Interviewer: A loop tyrosine, met by three consecutive binder residues, marks this site on 3-dehydroquinate dehydratase from Bacillota.

The target is: MKIICPFFYLNLNDALEELKAMNESACDLIEIRLDRAKAYKIEDLIQLVAHAKKKCILTLRSKQDGGEADMDHAVYEKKIIELFQVPDVIVDLELLHLQHFQDTRFKQYLDRCIISYHNFNKTPDNLNEIWKQMDIYQPYIEKVACMPQSKEDVLTLLLSCYEHKTISKKCAISMSDMGMISRIIGEMFDSEYTFCSLTTSSAPGQLPLEKMVEYLNILD

The starting nanobody is: QWQLVESGGGLVQAGGSLRLSCTASGFTVSTNFMGWYRQTAGNEREWVAAIFPSGSTYYADSVKGRFTISRDNAKNTVYLQMNSLKPEDTAVYYCAARVTDRRDPATIDIYWGQGTPVTVSS

Structure prediction before any mutation:
């Protein structure tokens, strides 16, 4: 199980301070959320990443996928293509936008991409089809995060991950307090990544990093 | 065994120049991120310059226009040319490599040299 900790990029100076805390923490990967920033420069992101002691993920989370950036498909595509100019990072690609890409340049970077799906309202009954849609691209990581409305939804999400056979790495998260167990035991279901908070929570049901480390040590 | 060895540090007067060298063994400088960092007593290491596999170079604002990072692939060596040196440039300078396994891009290994001290006198 690898632990990802997010922080929200606002400007380079504040981001460098967040990065110092992330570098010294027990997290395995650092997610840099770009959807709260009014603007960012690729040169500044390169400078930020040069200070990282861990692999970084660049995530521009759209409003439709539970983030704060309101973008149409064309604007999303343009911004994502620009993010690939940052070397040595993983880039999050949202499935809902990806099917509308007119530019195929992203395909050369798929071995360093997460393809992600988020449903902050429910756990849909077509999870197997969602996994298959992501698997068409064969990214490095396939990620599904859904809001449970019952304990059965938590089990359905985890089982959908286990049943989905792929060469890609997988991340399956059932959100909120009800789904919190999925963030801890996901490796049993072939979910190899989990998200924790160090300074800021990025989704409902994220555990503090110190607690996640404690629980994973018990299970090991 | 992956190793980085720095050389070229020393004492220099303000306005002077030094050239630092970093020779790698066990891996190739041209296919990895290579960077220079510096550290003053009681502070964390700060990034100074980087060269990427593409050949693209980047610099911290405090050194832009004065420092140049380059590499010699045949010698498996990275250089930091430091011109117009200031007393504020006094630090131990470290070479670093960031190595990613292409089969596991979520993993990064960072290799550091031993450091080479630079003193800029006023």
């Amino acid at each position: 199980m690898k632990i990802i900790c997010p922080f929200f990029y606002l400007n380079l100076n504040d981001a460098l301070e967040e990065l110092k805390a992330m570098n010294e923490s027990a997290c395995d990967l650092i997610e840099i959320r770009l959807d709260r920033a009014k603007a960012y420069k690729i040169e500044d992101l390169i400078q930020l990443v040069a200070h990282a002691k861990k692999k970084c993920i660049l995530t521009l989370r759209s409003k439709q996928d539970g983030g704060e950036a309101d973008m149409d498909h064309a604007v999303y595509e343009k911004k994502i293509i620009e993010l690939f100019q940052v070397p040595d990072v993983i880039v999050d690609l949202e499935l809902l936008h990806l099917q509308h890409f007119q530019d195929t340049r992203f395909k050369q970077y798929l071995d360093r991409c997460i393809i992600s799906y988020h449903n902050f309202n429910k756990t849909p009954d077509n999870l197997n089809e969602i996994w298959k849609q992501m698997d068409i691209y064969q990214p490095y990581i396939e990620k599904v995060a859904c809001m449970p409305q019952s304990k059965e939804d938590v089990l359905t999400l985890l089982l959908s991950c286990y049943e989905h056979k792929t060469i890609s790495k997988k991340c399956a998260i059932s959100m909120s307090d009800m789904g919190m167990i999925s963030r801890i035991i996901g490796e049993m279901f072939d979910s190899e990544y989990t998200f924790c908070s160090l300074t800021t929570s990025s989704a409902p049901g994220q555990l503090p990093l110190e607690k996640m480390v404690e629980y994973l040590n018990i299970l090991d | 065994q992956w190793q980085l060895v720095e050389s070229g540090g020393g004492l220099v007067q303000a306005g002077g120049s030094l050239r630092l060298s970093c020779t790698a063994s066990g891996f190739t400088v041209s296919t990895n991120f290579m960077g220079w960092y510096r550290q003053t007593a009681g502070n964390e290491r700060e990034w100074v310059a980087a060269i990427f596999p593409s050949g693209s170079t980047y610099y911290a604002d405090s050194v832009k226009g004065r420092f140049t990072i380059s590499r010699d692939n045949a010698k498996n060596t990275v250089y930091l040319q430091m011109n117009s040196l200031k007393p504020e440039d006094t630090a131990v300078y470290y070479c670093a490599a960031r190595v990613t396994d292409r089969r596991d891009p979520a993993t990064i290994d960072i290799y550091w040299g031993q450091g080479t001290p630079v003193t800029v006198s006023s």

Designer: The structures and effects I describe come from a model, so they are likely but unverified. Numbering runs sequentially along each chain, not by antibody convention.

Interviewer: Binder Phe52 and Tyr58 rest on target Ile46, and Phe52 also on target Pro87. Does F52Y with Y58I make a weaker binder?

Designer: Yes, a much weaker one is predicted, so the start remains the working design. No reliable pose emerges to show which substitution is responsible.

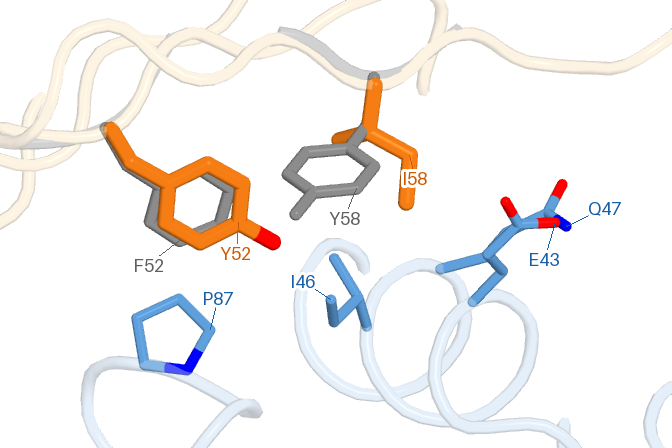
F52Y and Y58I overlaid on the earlier pose near Ile46 and Pro87, with old side chains gray, new ones orange and target residues blue. In every panel, a dashed line is a polar contact in that particular model; the text counts only contacts that most of the models share.

Interviewer: Binder Arg98 hydrogen-bonds to the target's Val49 backbone, while binder Thr107 grazes target Lys2 and Lys55. How would you classify binding after R98Y with T107E?

Designer: Greatly decreased, in the model. The mutant cannot be placed confidently, so losing arginine's bond is only a possible cause.

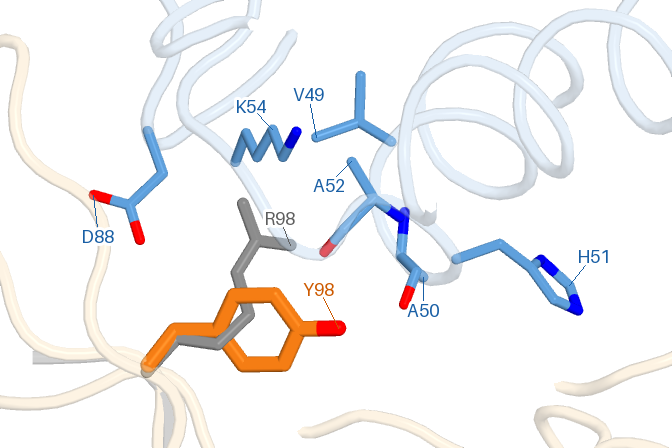
R98Y overlaid on the earlier pose near target Val49, Ala50 and Asp88.

Interviewer: Ala106, in the binder's CDR3 loop, touches target Leu29, Tyr140 and Tyr193. Should A106G keep, gain or lose binding?

Designer: It is likely to gain a great deal, and becomes the working design. The glycine backbone hydrogen-bonds to target Tyr140, and binder Phe33 now reaches target Pro87. Removing the methyl group may let the loop settle into a better shape.

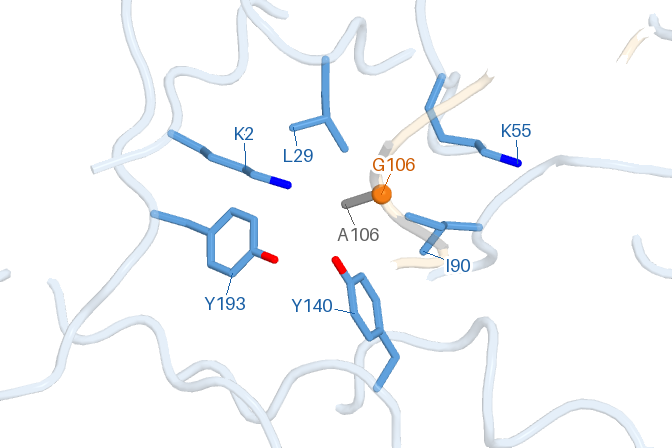
A106G beside target Leu29, Tyr140 and Tyr193.

Interviewer: Binder Pro105 lies against target Tyr140, beside that glycine bond. Would P105I with G106Q loosen the hold?

Designer: Yes, the predicted hold loosens sharply. Ile105 reaches target Lys55, Ile90, Arg112 and Tyr140, and Gln106 bonds to target Tyr193, but binder Tyr37 and Arg98 stop packing against target Ala50. The bulkier loop may win local contacts at the expense of overall fit.

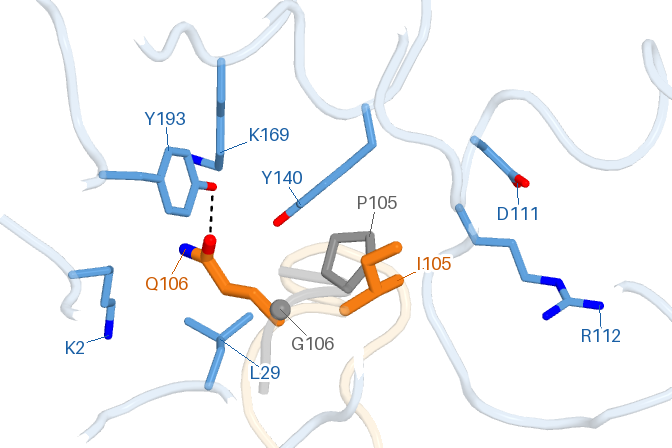
P105I and G106Q near target Arg112, Tyr140 and Tyr193.

Interviewer: Binder Thr107 only brushes the target, while binder Ile108 leans on target Lys54 and Lys55. What is expected of T107V with I108L?

Designer: Binding is likely improved, and both carry forward. Leu108 touches the same lysines, Val107 skims target Lys2, and binder Thr100 gains a hydrogen bond to target Asp88. The loop may sit better, though neither substitution can be credited alone.

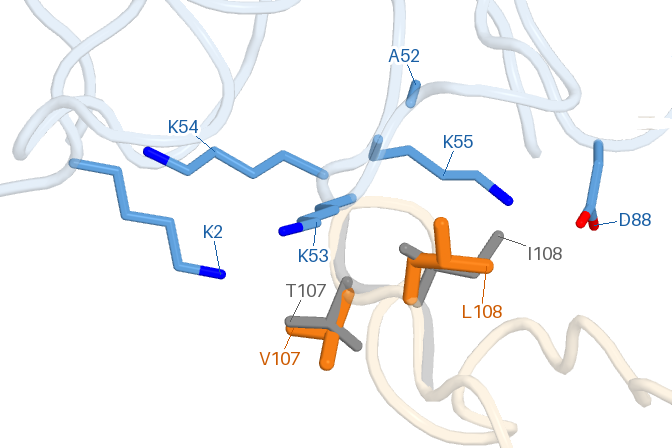
T107V and I108L near target Lys2, Lys54 and Lys55.

Interviewer: Binder Asp104 forms a salt bridge with target Lys2 and a hydrogen bond with target Tyr140. Does D104E weaken binding?

Designer: Yes, it is predicted to. Glutamate loses both interactions and scarcely meets the tyrosine. The charge is unchanged, so the extra carbon probably carries the carboxylate out of position.

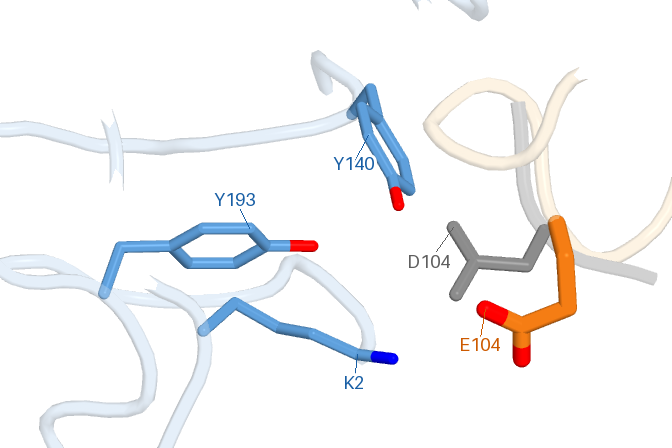
D104E beside target Lys2 and Tyr140.

Interviewer: Binder Thr100 hydrogen-bonds to target Lys55 and Asp88. Is binding increased, decreased or unchanged by T100P?

Designer: The prediction is a steep decrease, with no dependable pose. Proline lacks both the hydroxyl and the backbone NH, and it restricts the loop, any of which could matter.

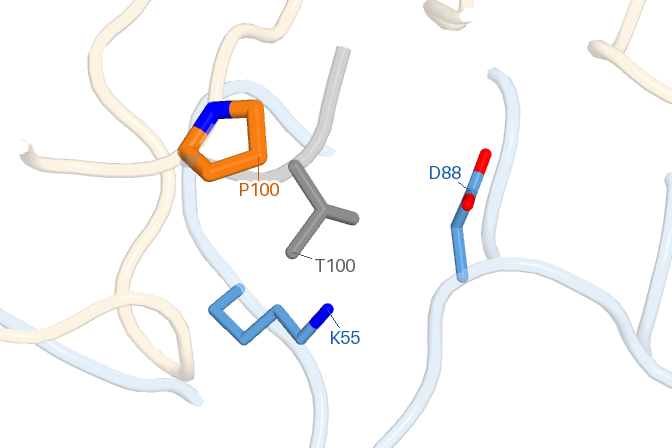
T100P beside target Lys55 and Asp88.

Interviewer: Binder Gly106 bonds to target Tyr140, and binder Leu108 lies along target Lys54 and Lys55. Does G106A with L108V keep, gain or lose binding?

Designer: It is likely to lose heavily, and the model settles on no clear arrangement. That fits the earlier preference for glycine over alanine, though valine's shorter reach may contribute.

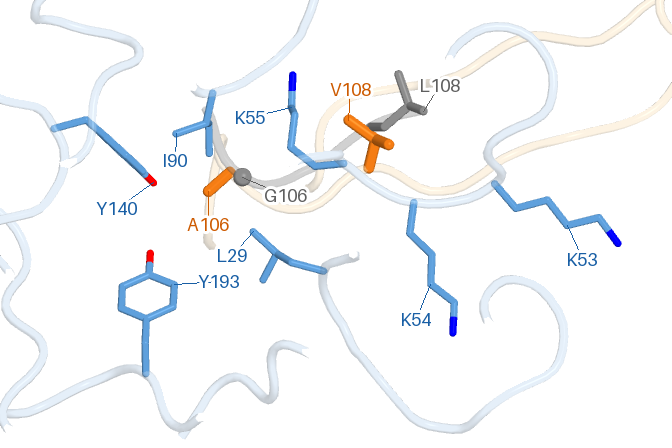
G106A and L108V near target Lys54, Lys55 and Tyr140.

Interviewer: Binder Tyr58 now covers target Glu43 and Ile46, while binder Arg98 bonds to the target backbone at Val49, Ala50 and Ala52. Would Y58N with R98S loosen the hold?

Designer: Yes, severely, as modelled. The nanobody adopts a different pose, with Asn58 bonding to target Lys107 and Ser98 to target Gln133. These small polar side chains probably cannot span the original gaps.

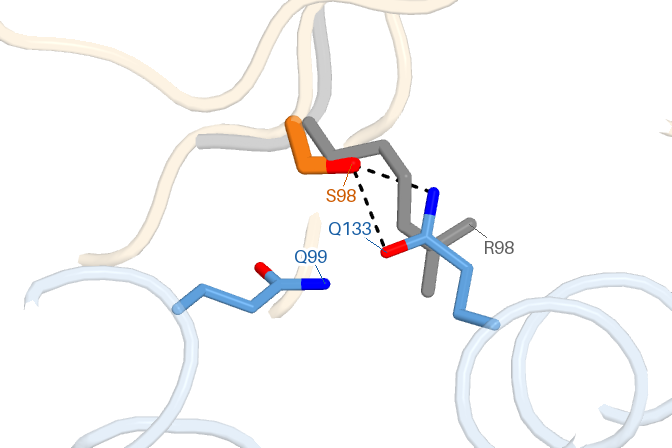
R98S near target Gln99 and Gln133, with the old binder overlaid on the mutant's pose.

Interviewer: Starting from those same tyrosine and arginine contacts, what is expected of Y58H with R98V?

Designer: Binding is likely much impaired, and no trustworthy pose appears. Valine's side chain cannot donate hydrogen bonds, a plausible cause, but histidine may share the blame.

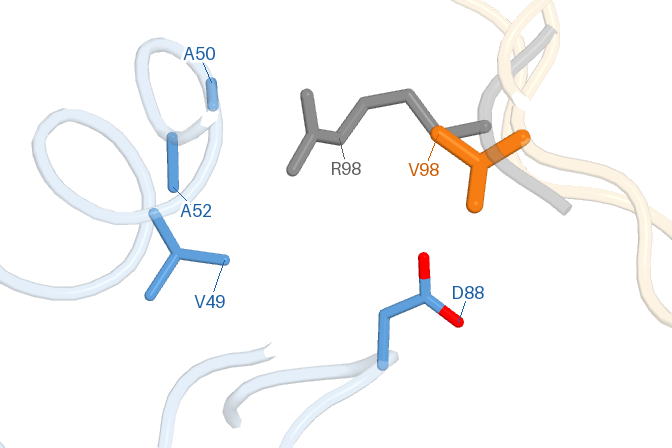
R98V overlaid on the earlier pose near target Val49, Ala50 and Ala52.

Interviewer: Phe33, in the binder's CDR1, touches target Ala50 and Pro87, while binder Asp109 has no lasting target contact. Does F33W with D109N make a weaker binder?

Designer: No, a stronger one is predicted, and it becomes the working design. Trp33 adds target Ile46 and Val49, although binder Lys64 loses a salt bridge to target Glu43. The larger ring plausibly covers this hydrophobic patch better, but Asn109, still without a steady contact, could help indirectly.

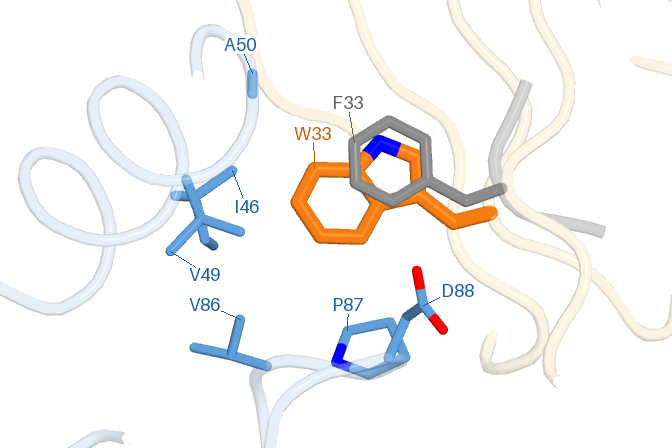
F33W against target Ile46, Val49, Ala50 and Pro87.

Interviewer: Binder Arg98 now bonds to the target's Val49 backbone and pairs with its Asp88, and binder Pro105 still meets target Tyr140. How would you classify R98K with P105Q?

Designer: Computed binding is greatly decreased. Lys98 bonds to the target backbone but lacks the Asp88 salt bridge, and Gln105 stays against the tyrosine. Binder Trp33 and Tyr37 lose some packing, despite gains elsewhere in the framework. Arginine's forked tip or proline's rigidity may be what is missed.

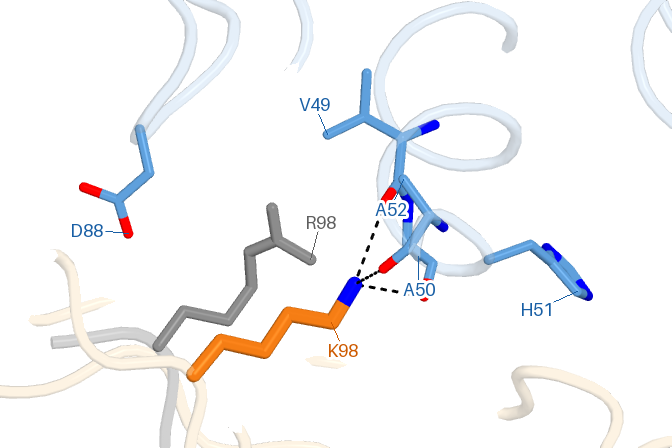
R98K near target Val49, Ala50, Ala52 and Asp88.

Interviewer: Binder Trp33 spans that hydrophobic patch, and binder Tyr58 touches target Glu43 and Ile46. Should W33F with Y58I keep, gain or lose binding?

Designer: A large loss is likely. Phe33 retains only target Ala50 and Pro87, Ile58 only target Ile46, and binder Tyr37 loses its packing against Ala50. The smaller side chains seem to leave too much surface uncovered.

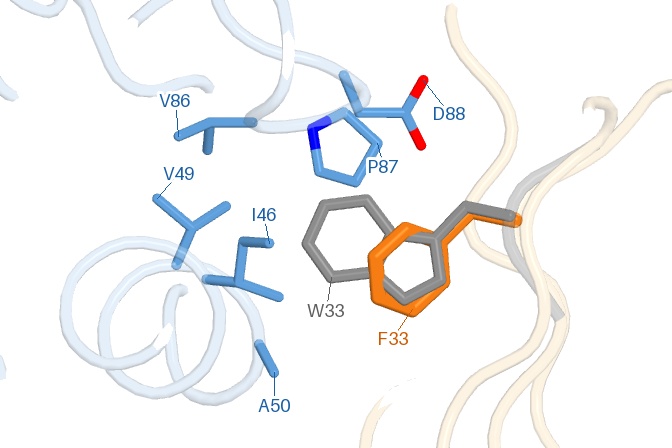
W33F near target Ile46, Val49, Ala50 and Pro87.

Interviewer: Binder Arg98 holds target Val49 and Asp88, and binder Arg102 forms a salt bridge with target Asp111. Would R98P with R102K loosen the hold?

Designer: Yes, it is expected to loosen drastically, leaving no convincing pose. Lysine preserves a charge whereas proline removes one and constrains the backbone, so I suspect proline more, without proof.

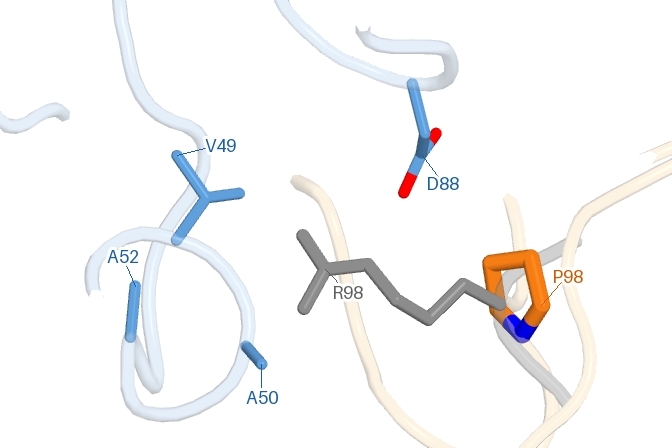
R98P overlaid on the earlier pose near target Val49 and Asp88.

Interviewer: Binder Trp33 and Phe52 share target Ile46 and Pro87. How should W33Y with F52V compare with the working design?

Designer: Binding is likely far poorer. Both new residues keep Pro87 but miss Ile46, and binder Trp47 loses its backbone hydrogen bond to target His51. Reduced hydrophobic coverage may unsettle the neighbouring framework.

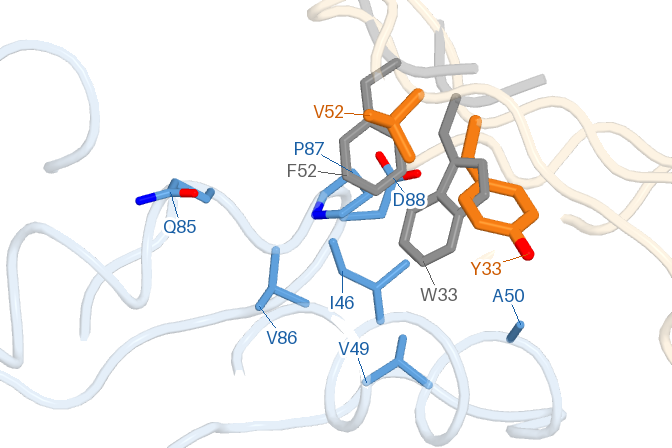
W33Y and F52V near target Ile46, Ala50 and Pro87.

Interviewer: Binder Phe52 sits on target Ile46 and Pro87, while binder Ile110 hardly reaches target Ala52. Does F52W with I110M weaken binding?

Designer: Yes, by a wide predicted margin. The pose shifts, with Trp52 spreading onto target Val49, Ala50 and Asp88, and Met110 meeting target Lys53. Binder Trp33 loses most of its packing, suggesting that the two tryptophans compete for one patch.

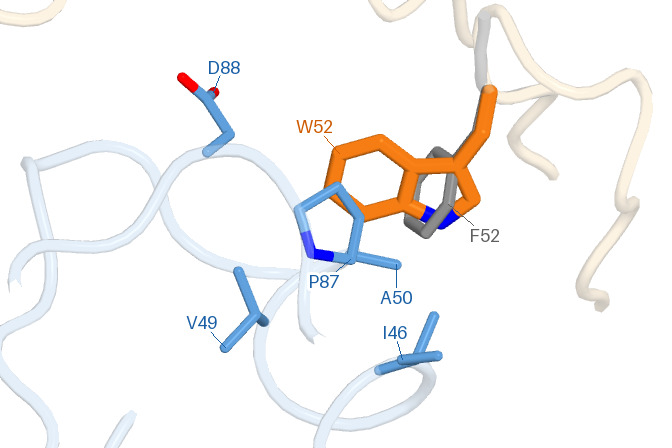
F52W near target Ile46, Val49 and Pro87, with the old binder overlaid on the mutant's pose.

Interviewer: Binder Gly106 bonds to target Tyr140, and binder Leu108 now rests on target Lys53 and Lys54. Is binding increased, decreased or unchanged by G106Q with L108R?

Designer: Sharply decreased in the prediction, with no credible pose to inspect. Glutamine may crowd the loop, and arginine may be repelled by the lysines.

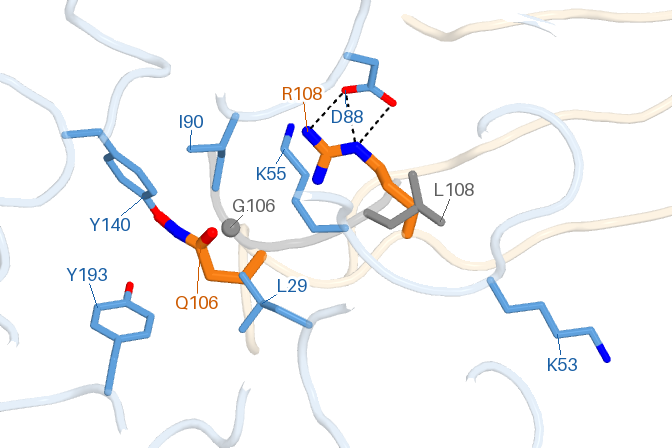
G106Q and L108R near target Lys53, Lys55 and Tyr140.

Interviewer: Which design comes out best overall?

Designer: The one carrying F33W, A106G, T107V, I108L and D109N. It has a confidently modelled interface and is predicted to bind far better than the start.

Its sequence is: QWQLVESGGGLVQAGGSLRLSCTASGFTVSTNWMGWYRQTAGNEREWVAAIFPSGSTYYADSVKGRFTISRDNAKNTVYLQMNSLKPEDTAVYYCAARVTDRRDPGVLNIYWGQGTPVTVSS

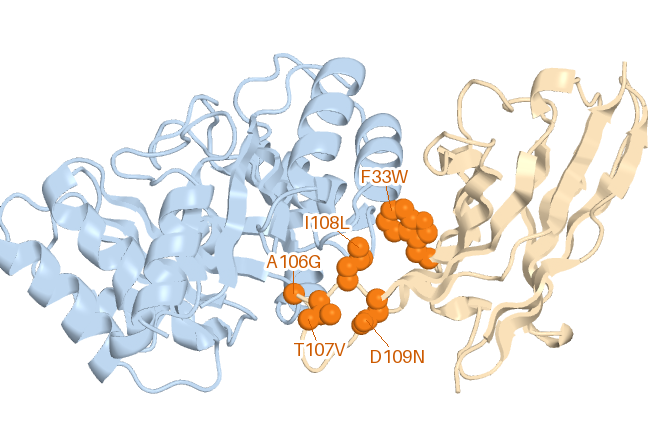
The whole final complex, with the target pale blue, the binder pale orange and side chains that differ from the start as orange spheres.

Interviewer: What does this target want from a binder?

Designer: The predictions favor aromatic cover over target Ile46, Val49, Ala50 and Pro87, supplied by binder Trp33, Phe52 and Tyr58. Framework residues Tyr37 and Trp47 add packing and hydrogen bonds around target Ala50 and His51.

In CDR3, they favor precisely placed polar groups: binder Arg98 for the target's Val49 backbone and Asp88, Thr100 for that same aspartate, Arg102 for target Asp111, and the short Asp104 for target Lys2 and Tyr140. Binder Pro105 and Gly106 fit the loop against that tyrosine, while the uncharged Leu108 lies along target Lys53 and Lys54.

They argue against glutamate at binder position 104, proline at 100 and a side chain at 106. Less directly, since the evidence comes from paired substitutions, they discourage replacing Arg98, shrinking the aromatics or adding a second tryptophan at 52. Extra contacts seem worth little when they displace those already there.